# Designing a minibinder against a NUDIX hydrolase

The target is a NUDIX hydrolase from *Thalassobacillus*.

Target sequence: MNLDAIMTKMKNHTPSILGKQRLKPFSILLPLIEKDGELHLLFEVRSHNIRQPGEVCFPGGKKDAEDKHDKDTAVRESMEELGVDDQDIEQVFPLGQLIGSMDMRVNTYVGFINRPLNAIVPNPDEVGEVFTVPLSFFLNHEPEVHYVTLEVKPADDFPYELIPNGRNYNWRPRQMEEYFYIYGEKVIWGLTARVLYHFIDILREETG

Starting binder: MTFTYDYKDLRGDDVSVRVDGLRRSDVSRLSTVRASFSDGSTVKATVLLSTNSGFFVFFKDPDGLYYIKLFRFDS

Computed backbone of the complex, before any changes:
Amino acid sequence: MNLDAIMTKMKNHTPSILGKQRLKPFSILLPLIEKDGELHLLFEVRSHNIRQPGEVCFPGGKKDAEDKHDKDTAVRESMEELGVDDQDIEQVFPLGQLIGSMDMRVNTYVGFINRPLNAIVPNPDEVGEVFTVPLSFFLNHEPEVHYVTLEVKPADDFPYELIPNGRNYNWRPRQMEEYFYIYGEKVIWGLTARVLYHFIDILREETG
Amino acid sequence: MTFTYDYKDLRGDDVSVRVDGLRRSDVSRLSTVRASFSDGSTVKATVLLSTNSGFFVFFKDPDGLYYIKLFRFDS
């Protein structure tokens, strides 16, 4: 391949996040619901019957072969987990993508559940309980910020002879923020809190 | 139409906020409206979500607290 062939390919290339297509696609819905004249976010507490039991999360899951778009995954999983119909989920808008954690690409959506909270019937196989938090709580309270250290542990067969300093290579550890929202006895952290943090940050942005 | 919401501020004082000039058909999640407080001051507010029964208005009060309040359409 000569330089002209390379430049032609680059002229036709649309930049994207490198390696994005190798990430496992997930979709979640941040469900807004009315309660007592206020707007709340609806959360799930995961059932004992599934992975990561007892964790606070938003509805969602992996893309199925029958889902045409990532948005369809978010809606389908929400219907299954919350026991609502597709007509109950309104005004679904994309929030963004969370990338780089655990080889996942998480497509996030915000939508309104037009159903009274007392008519939400969670699927007990997947959802242990649901609860709500006023959106204003998140707008008026900062999360606690705690840190984890990420250290590199090369595989046993890593080819140290191919890198400078071999086994003495200085693998720099990295700190990662973990946000914690505490509402009564509920603790929201991890992926859920990270998505929520960005949603609240967007809502606080001044327009015009 | 005129929509009014009454609340208590951080000091416990009664406050009334009013939103004028909205039509049900024109309201959207991203619309910006003018909200007037009982002391005569005004702020820019955002319509976050519209439903068949009303709309949620997002604003920051003079004390820096955020509110999302439902203004119901009359039946």
């Amino acid at each position: 391949m000569n330089l002209d062939a390379i430049m032609t390919k680059m002229k036709n290339h649309t930049p994207s996040i490198l390696g994005k297509q190798r990430l496992k696609p997930f979709s979640i819905l941040l469900p807004l619901i009315e309660k007592d004249g206020e707007l709340h976010l609806l959360f799930e507490v995961r059932s004992h019957n599934i992975r990561q039991p007892g964790e606070v999360c938003f509805p969602g899951g992996k893309k199925d072969a029958e889902d045409k778009h990532d948005k369809d995954t978010a809606v389908r999983e929400s219907m299954e987990e919350l026991g609502v119909d597709d007509q109950d989920i309104e005004q679904v808008f994309p929030l963004g993508q969370l990338i780089g954690s655990m080889d996942m690409r998480v497509n996030t959506y915000v939508g309104f559940i037009n159903r009274p909270l007392n008519a939400i019937v969670p699927n007990p196989d997947e959802v242990g309980e649901v609860f709500t938090v006023p959106l204003s709580f998140f707008l008026n309270h900062e999360p606690e910020v705690h840190y984890v250290t990420l250290e590199v542990k090369p595989a046993d067969d890593f080819p140290y002879e191919l890198i400078p300093n071999g086994r003495n290579y200085n693998w720099r550890p990295r700190q990662m923020e973990e946000y914690f929202y505490i509402y009564g006895e509920k603790v929201i952290w991890g992926l859920t809190a990270r998505v929520l943090y960005h949603f609240i940050d967007i809502l606080r942005e001044e327009t015009g | 139409m005129t929509f009014t919401y009454d609340y208590k501020d951080l000091r416990g004082d009664d406050v009334s906020v009013r939103v004028d000039g909205l039509r049900r058909s024109d309201v959207s999640r991203l619309s910006t409206v003018r909200a007037s407080f009982s002391d005569g001051s005004t702020v820019k507010a955002t319509v976050l979500l519209s439903t068949n029964s009303g709309f949620f208005v997002f604003f920051k009060d003079p004390d820096g607290l955020y509110y999302i309040k439902l203004f119901r359409f009359d039946s």

Every structure and change in binding described here is computed, not measured.

## 1. Binder positions 49 and 58

The starting binder is the first template, meaning the best design so far. On swapping leucine 49 to proline and phenylalanine 58 to tyrosine, predicted binding suffers, and the mutant cannot be placed reliably. In the template, Leu49 rests against target Gln91 and Phe112, and Phe58 against target Leu139 and Leu203. Proline may disturb its strand, and tyrosine's hydroxyl may suit the leucines poorly, but neither swap is tested alone.

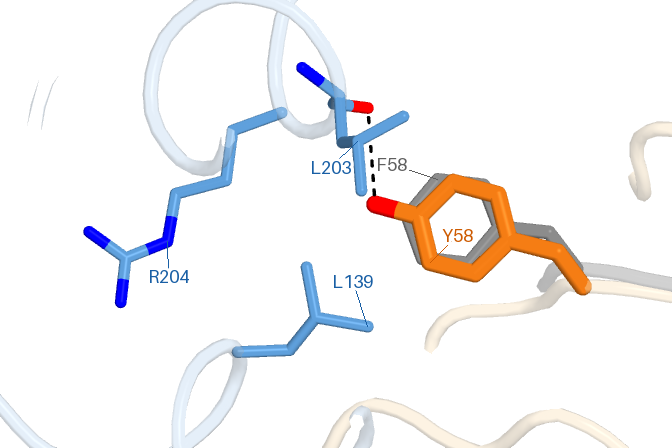
Phenylalanine 58 to tyrosine near target Leu139, Leu203 and Arg204, with the old side chain gray, the new one orange and target residues blue. Here and below, any dashes link polar atoms that lie close in one sampled model; only those that persist from model to model count as bonds in the text.

## 2. Binder positions 44 and 48

The mutant combining lysine 44 to arginine with leucine 48 to isoleucine shows essentially unchanged predicted binding. Arginine, like lysine, only grazes target Thr207, while residue 48 trades a faint contact with target Leu203 for one with Leu39. Neither conservative swap is kept.

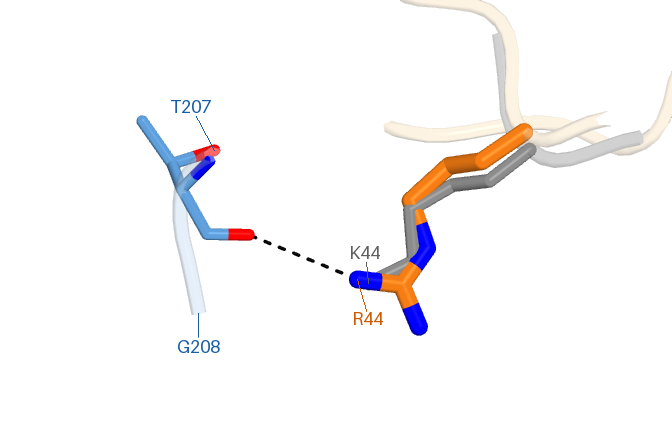
Lysine 44 to arginine near target Thr207 and Gly208.

## 3. Binder position 49

Swapping leucine 49 to valine improves predicted affinity, and this mutant becomes the template. Valine keeps the contact with target Phe112 and exchanges Gln91 for Leu39. Target Gly37 now meets binder Phe56 instead of Leu70. Valine's branched shape favors strands, and its more hydrophobic set of partners may also help.

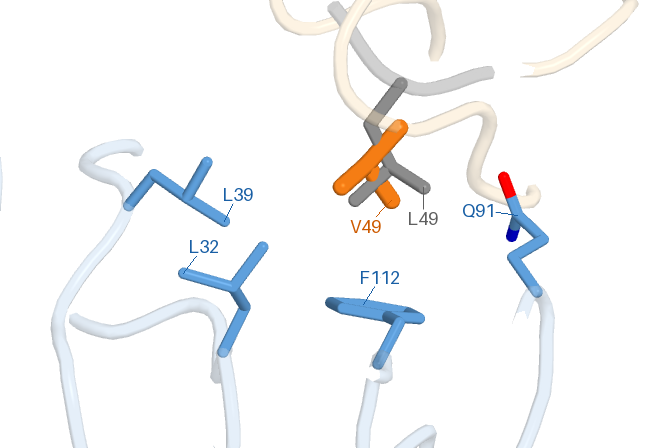
Leucine 49 to valine among target Leu32, Leu39, Gln91 and Phe112.

## 4. Binder position 68

With isoleucine 68 to alanine, predicted affinity is compromised. Isoleucine nestles among target Leu39, Leu135 and Leu139, whereas alanine retains only a backbone hydrogen bond with Leu39. Binder Lys69 gains a salt bridge to target Glu38 and binder Leu70 a backbone bond with Gly37, which Phe56 no longer touches. The new polar contacts apparently cannot repay the lost hydrophobic burial, so Ile68 stays.

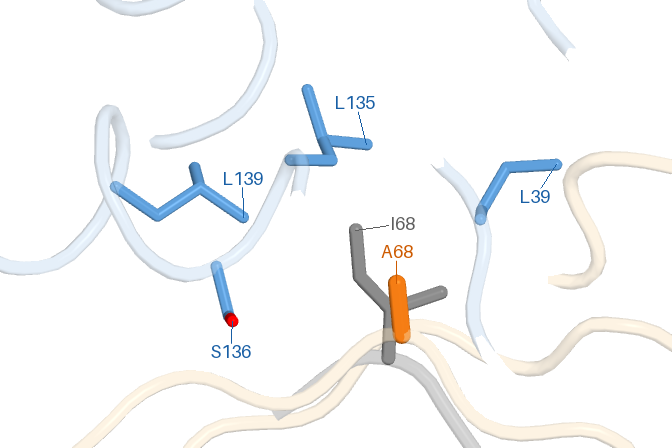
Isoleucine 68 to alanine beside target Leu39, Leu135, Ser136 and Leu139.

## 5. Binder positions 49, 56 and 58

Engineered into the template, valine 49 to glutamine, phenylalanine 56 to isoleucine and phenylalanine 58 to asparagine greatly loosen predicted binding, leaving no trustworthy model of the complex. Polar amides replace side chains that cover target Leu39, Phe112, Leu139 and Leu203, and the ring spanning target Glu34, Gly37, Glu38 and Leu39 disappears. Lost nonpolar contact is a likely cause, though no single swap can be blamed.

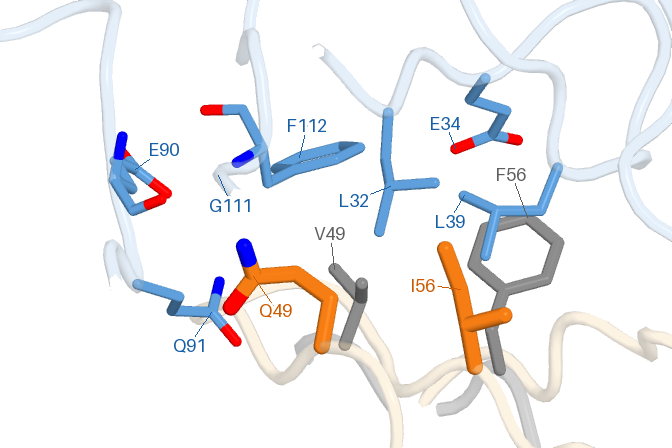
Phenylalanine 56 to isoleucine and valine 49 to glutamine, laid onto the template's pose near target Glu34, Leu39, Gln91 and Phe112.

## 6. Binder position 56

When the swap is phenylalanine 56 to tryptophan, modelled binding suffers. Tryptophan reaches the same target residues, Glu34, Gly37, Glu38 and Leu39, but binder Val49 loses Leu39. The larger ring may crowd its neighbor away, and Phe56 is retained.

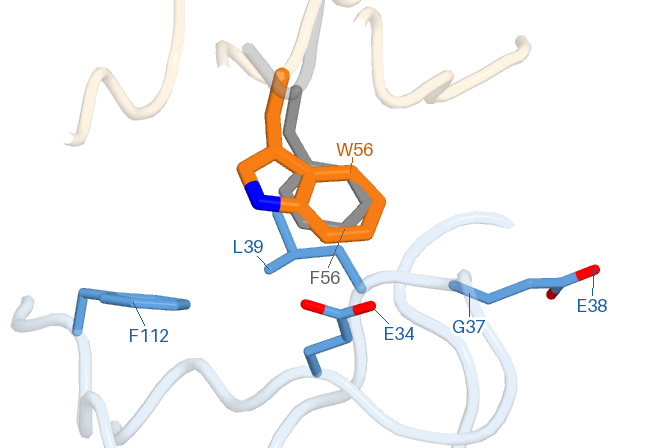
Phenylalanine 56 to tryptophan beside target Glu34, Gly37, Glu38, Leu39 and Phe112.

## 7. Binder position 58

The phenylalanine 58 to leucine mutant shows improved predicted binding and becomes the template. Leucine keeps target Leu203 but loses Leu139 in this model, and binder Tyr66 rests less closely against target Asn140. These losses do not explain the gain; a smaller, more flexible hydrophobic side chain may simply fit better.

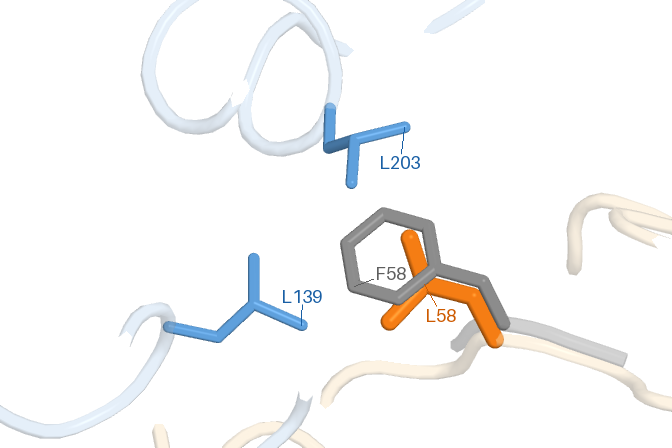
Phenylalanine 58 to leucine beside target Leu139 and Leu203.

## 8. Binder positions 32 and 50

Together, threonine 32 to serine and serine 50 to alanine improve predicted affinity, and both enter the template. Residue 32 makes no lasting target contact in either form. Residue 50 hydrogen-bonds to target Gln91 through its backbone, so the bond survives removal of the hydroxyl. Binder Thr46 gains a hydrogen bond to the backbone of target Glu206. This mutant alone cannot show which swap is responsible.

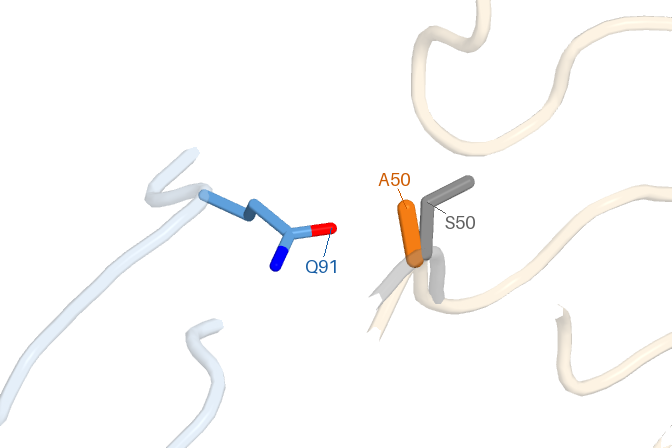
Serine 50 to alanine beside target Gln91.

## 9. Binder position 44

For lysine 44 to glutamine, computed affinity is compromised. In the current template Lys44 shares a backbone hydrogen bond with target Gly208; glutamine merely brushes Thr207. Binder Thr46 loses its bonds to target Glu206 and Thr207, and binder Leu58 loses the contact with Leu139 that it has in this template. Since arginine was tolerated in mutant 2, a long, positive side chain may help position this strand. Lys44 stays.

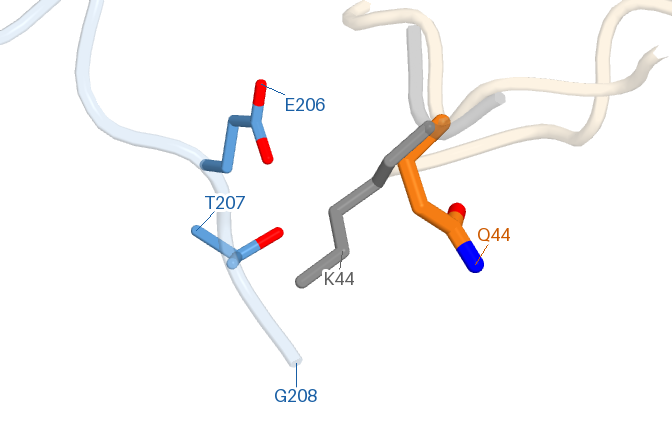
Lysine 44 to glutamine near target Glu206, Thr207 and Gly208.

## 10. Binder position 6

Introduced into the template, aspartate 6 to serine roughly preserves predicted binding. Neither side chain engages the target consistently, which probably explains why removing the charge matters little. The swap is not kept.

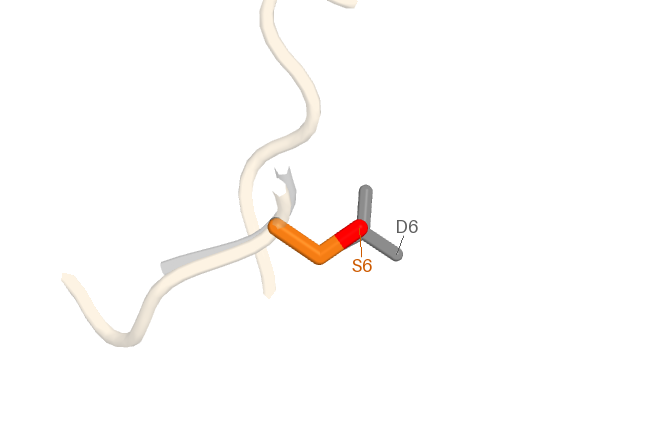
Aspartate 6 to serine, with no target residue close enough to draw.

## 11. Binder positions 65 and 75

With leucine 65 to glutamate and serine 75 to arginine, predicted binding is largely unaffected. Leucine only skims target Asn140, while glutamate lies against it and forms a hydrogen bond; binder Tyr66 also closes on Asn140. Residue 75 has no persistent target contact before or after. The template stands.

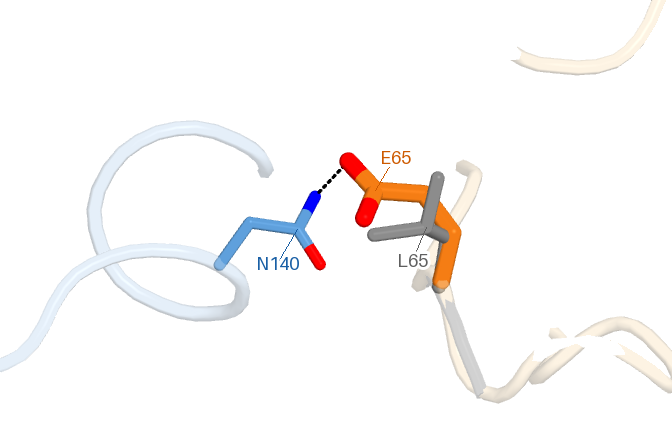
Leucine 65 to glutamate beside target Asn140.

## 12. Binder position 53

The serine 53 to lysine mutant shows about the same predicted binding and is not adopted. Serine in this loop has no regular partner, whereas lysine forms a salt bridge with target Glu34. Such pairs often yield little, because both charges must give up water to meet.

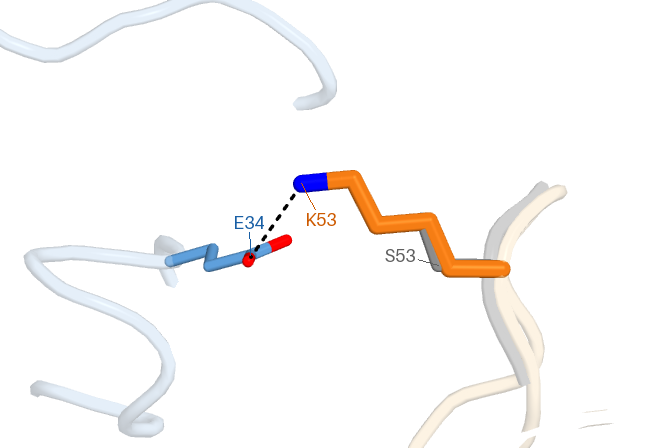
Serine 53 to lysine beside target Glu34.

## 13. Binder positions 56, 60 and 70

Combining phenylalanine 56 to leucine, lysine 60 to asparagine and leucine 70 to isoleucine sharply weakens predicted affinity, and the mutant's placement becomes uncertain. In the template, Lys60 is only at the fringe of target Thr207, and Leu70 at the fringe of Glu34 and Gly37. Phe56 has the broadest contact, making its loss the leading suspect, though an unproven one.

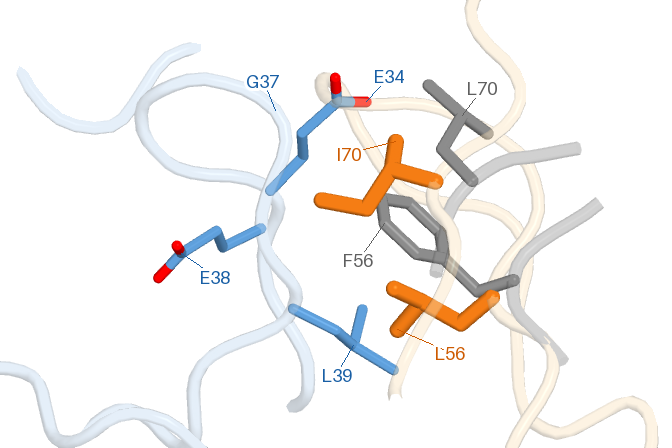
Phenylalanine 56 to leucine and leucine 70 to isoleucine, laid onto the template's pose near target Glu34, Gly37, Glu38 and Leu39.

## 14. Binder position 65

For leucine 65 to glutamate alone, predicted affinity is effectively unaltered. Glutamate again turns a glancing contact with target Asn140 into a closer, hydrogen-bonded one. The bond may only replace one with water, and Leu65 remains.

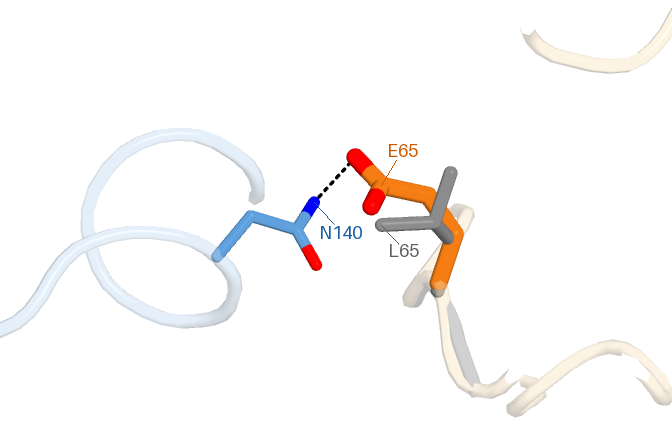
Leucine 65 to glutamate next to target Asn140.

## 15. Binder position 50

Returning alanine 50 to serine loosens predicted binding, so alanine stays. The backbone bond to target Gln91 persists and binder Tyr66 moves against Asn140, but binder Leu30, Lys44 and Thr46 lose contacts with target Phe93, Gly208 and Thr207, respectively. This reversal isolates a benefit from Ala50, perhaps through how the whole strand sits.

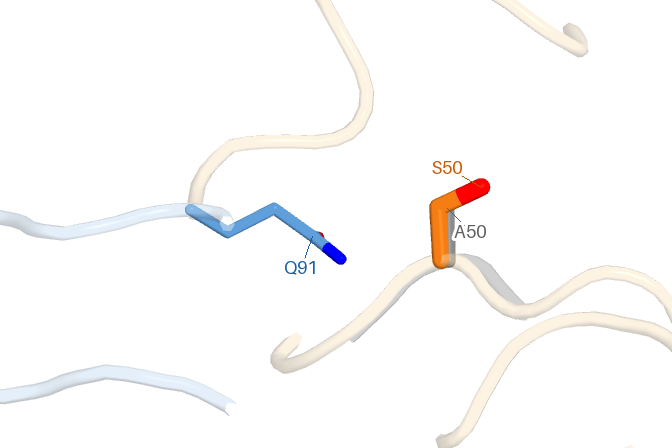
Alanine 50 to serine beside target Gln91.

## 16. Binder positions 3, 40 and 53

On combining phenylalanine 3 to leucine, glycine 40 to aspartate and serine 53 to lysine, predicted binding improves, and all three are kept. Lys53 again pairs with target Glu34, but that swap alone made little difference. Residues 3 and 40 form no stable target contacts before or after, so the contacts do not explain the gain.

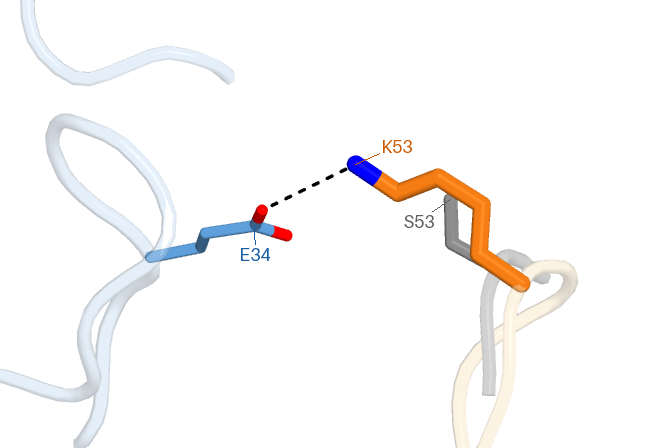
Serine 53 to lysine next to target Glu34.

## What this target wants

Mutant 16 is the best design, with a confidently modelled interface and far better predicted binding than the start. It carries the swaps from mutants 3, 7, 8 and 16.

Final binder: MTLTYDYKDLRGDDVSVRVDGLRRSDVSRLSSVRASFSDDSTVKATVLVATNKGFFVLFKDPDGLYYIKLFRFDS

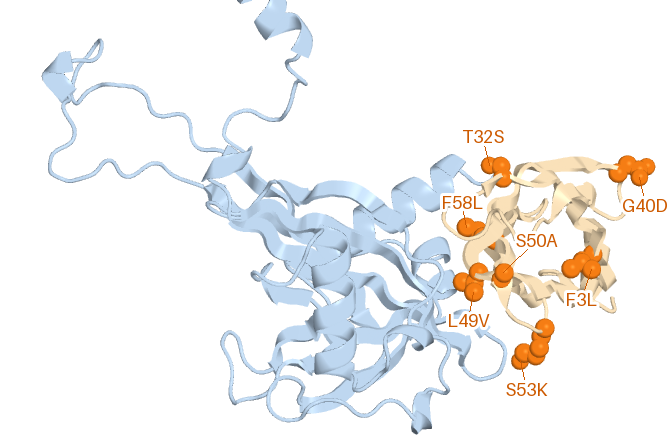
The final complex, with the target pale blue, the binder pale orange and side chains that differ from the start as orange spheres.

The predictions favor a hydrophobic sheet face with carefully sized side chains. On the binder, this means valine at 49 against target Leu39 and Phe112, phenylalanine at 56 over Glu34 and Gly37 to Leu39, leucine at 58 against Leu139 and Leu203, and isoleucine at 68 among Leu39, Leu135 and Leu139. They also favor alanine at binder position 50, whose backbone bonds to target Gln91, and a long, positive side chain at 44, near target Glu206 to Gly208. Binder Thr46 and Tyr66 add hydrogen bonds and contacts, but neither is varied here.

The predictions argue against shrinking binder residue 68 to alanine, enlarging 56 to tryptophan, or placing glutamine at 44 or serine at 50. Combinations that put proline or polar groups at 49 and 58, or remove the ring at 56, also fare poorly. An added hydrogen bond to target Asn140 or salt bridge to Glu34 brings little predicted benefit by itself.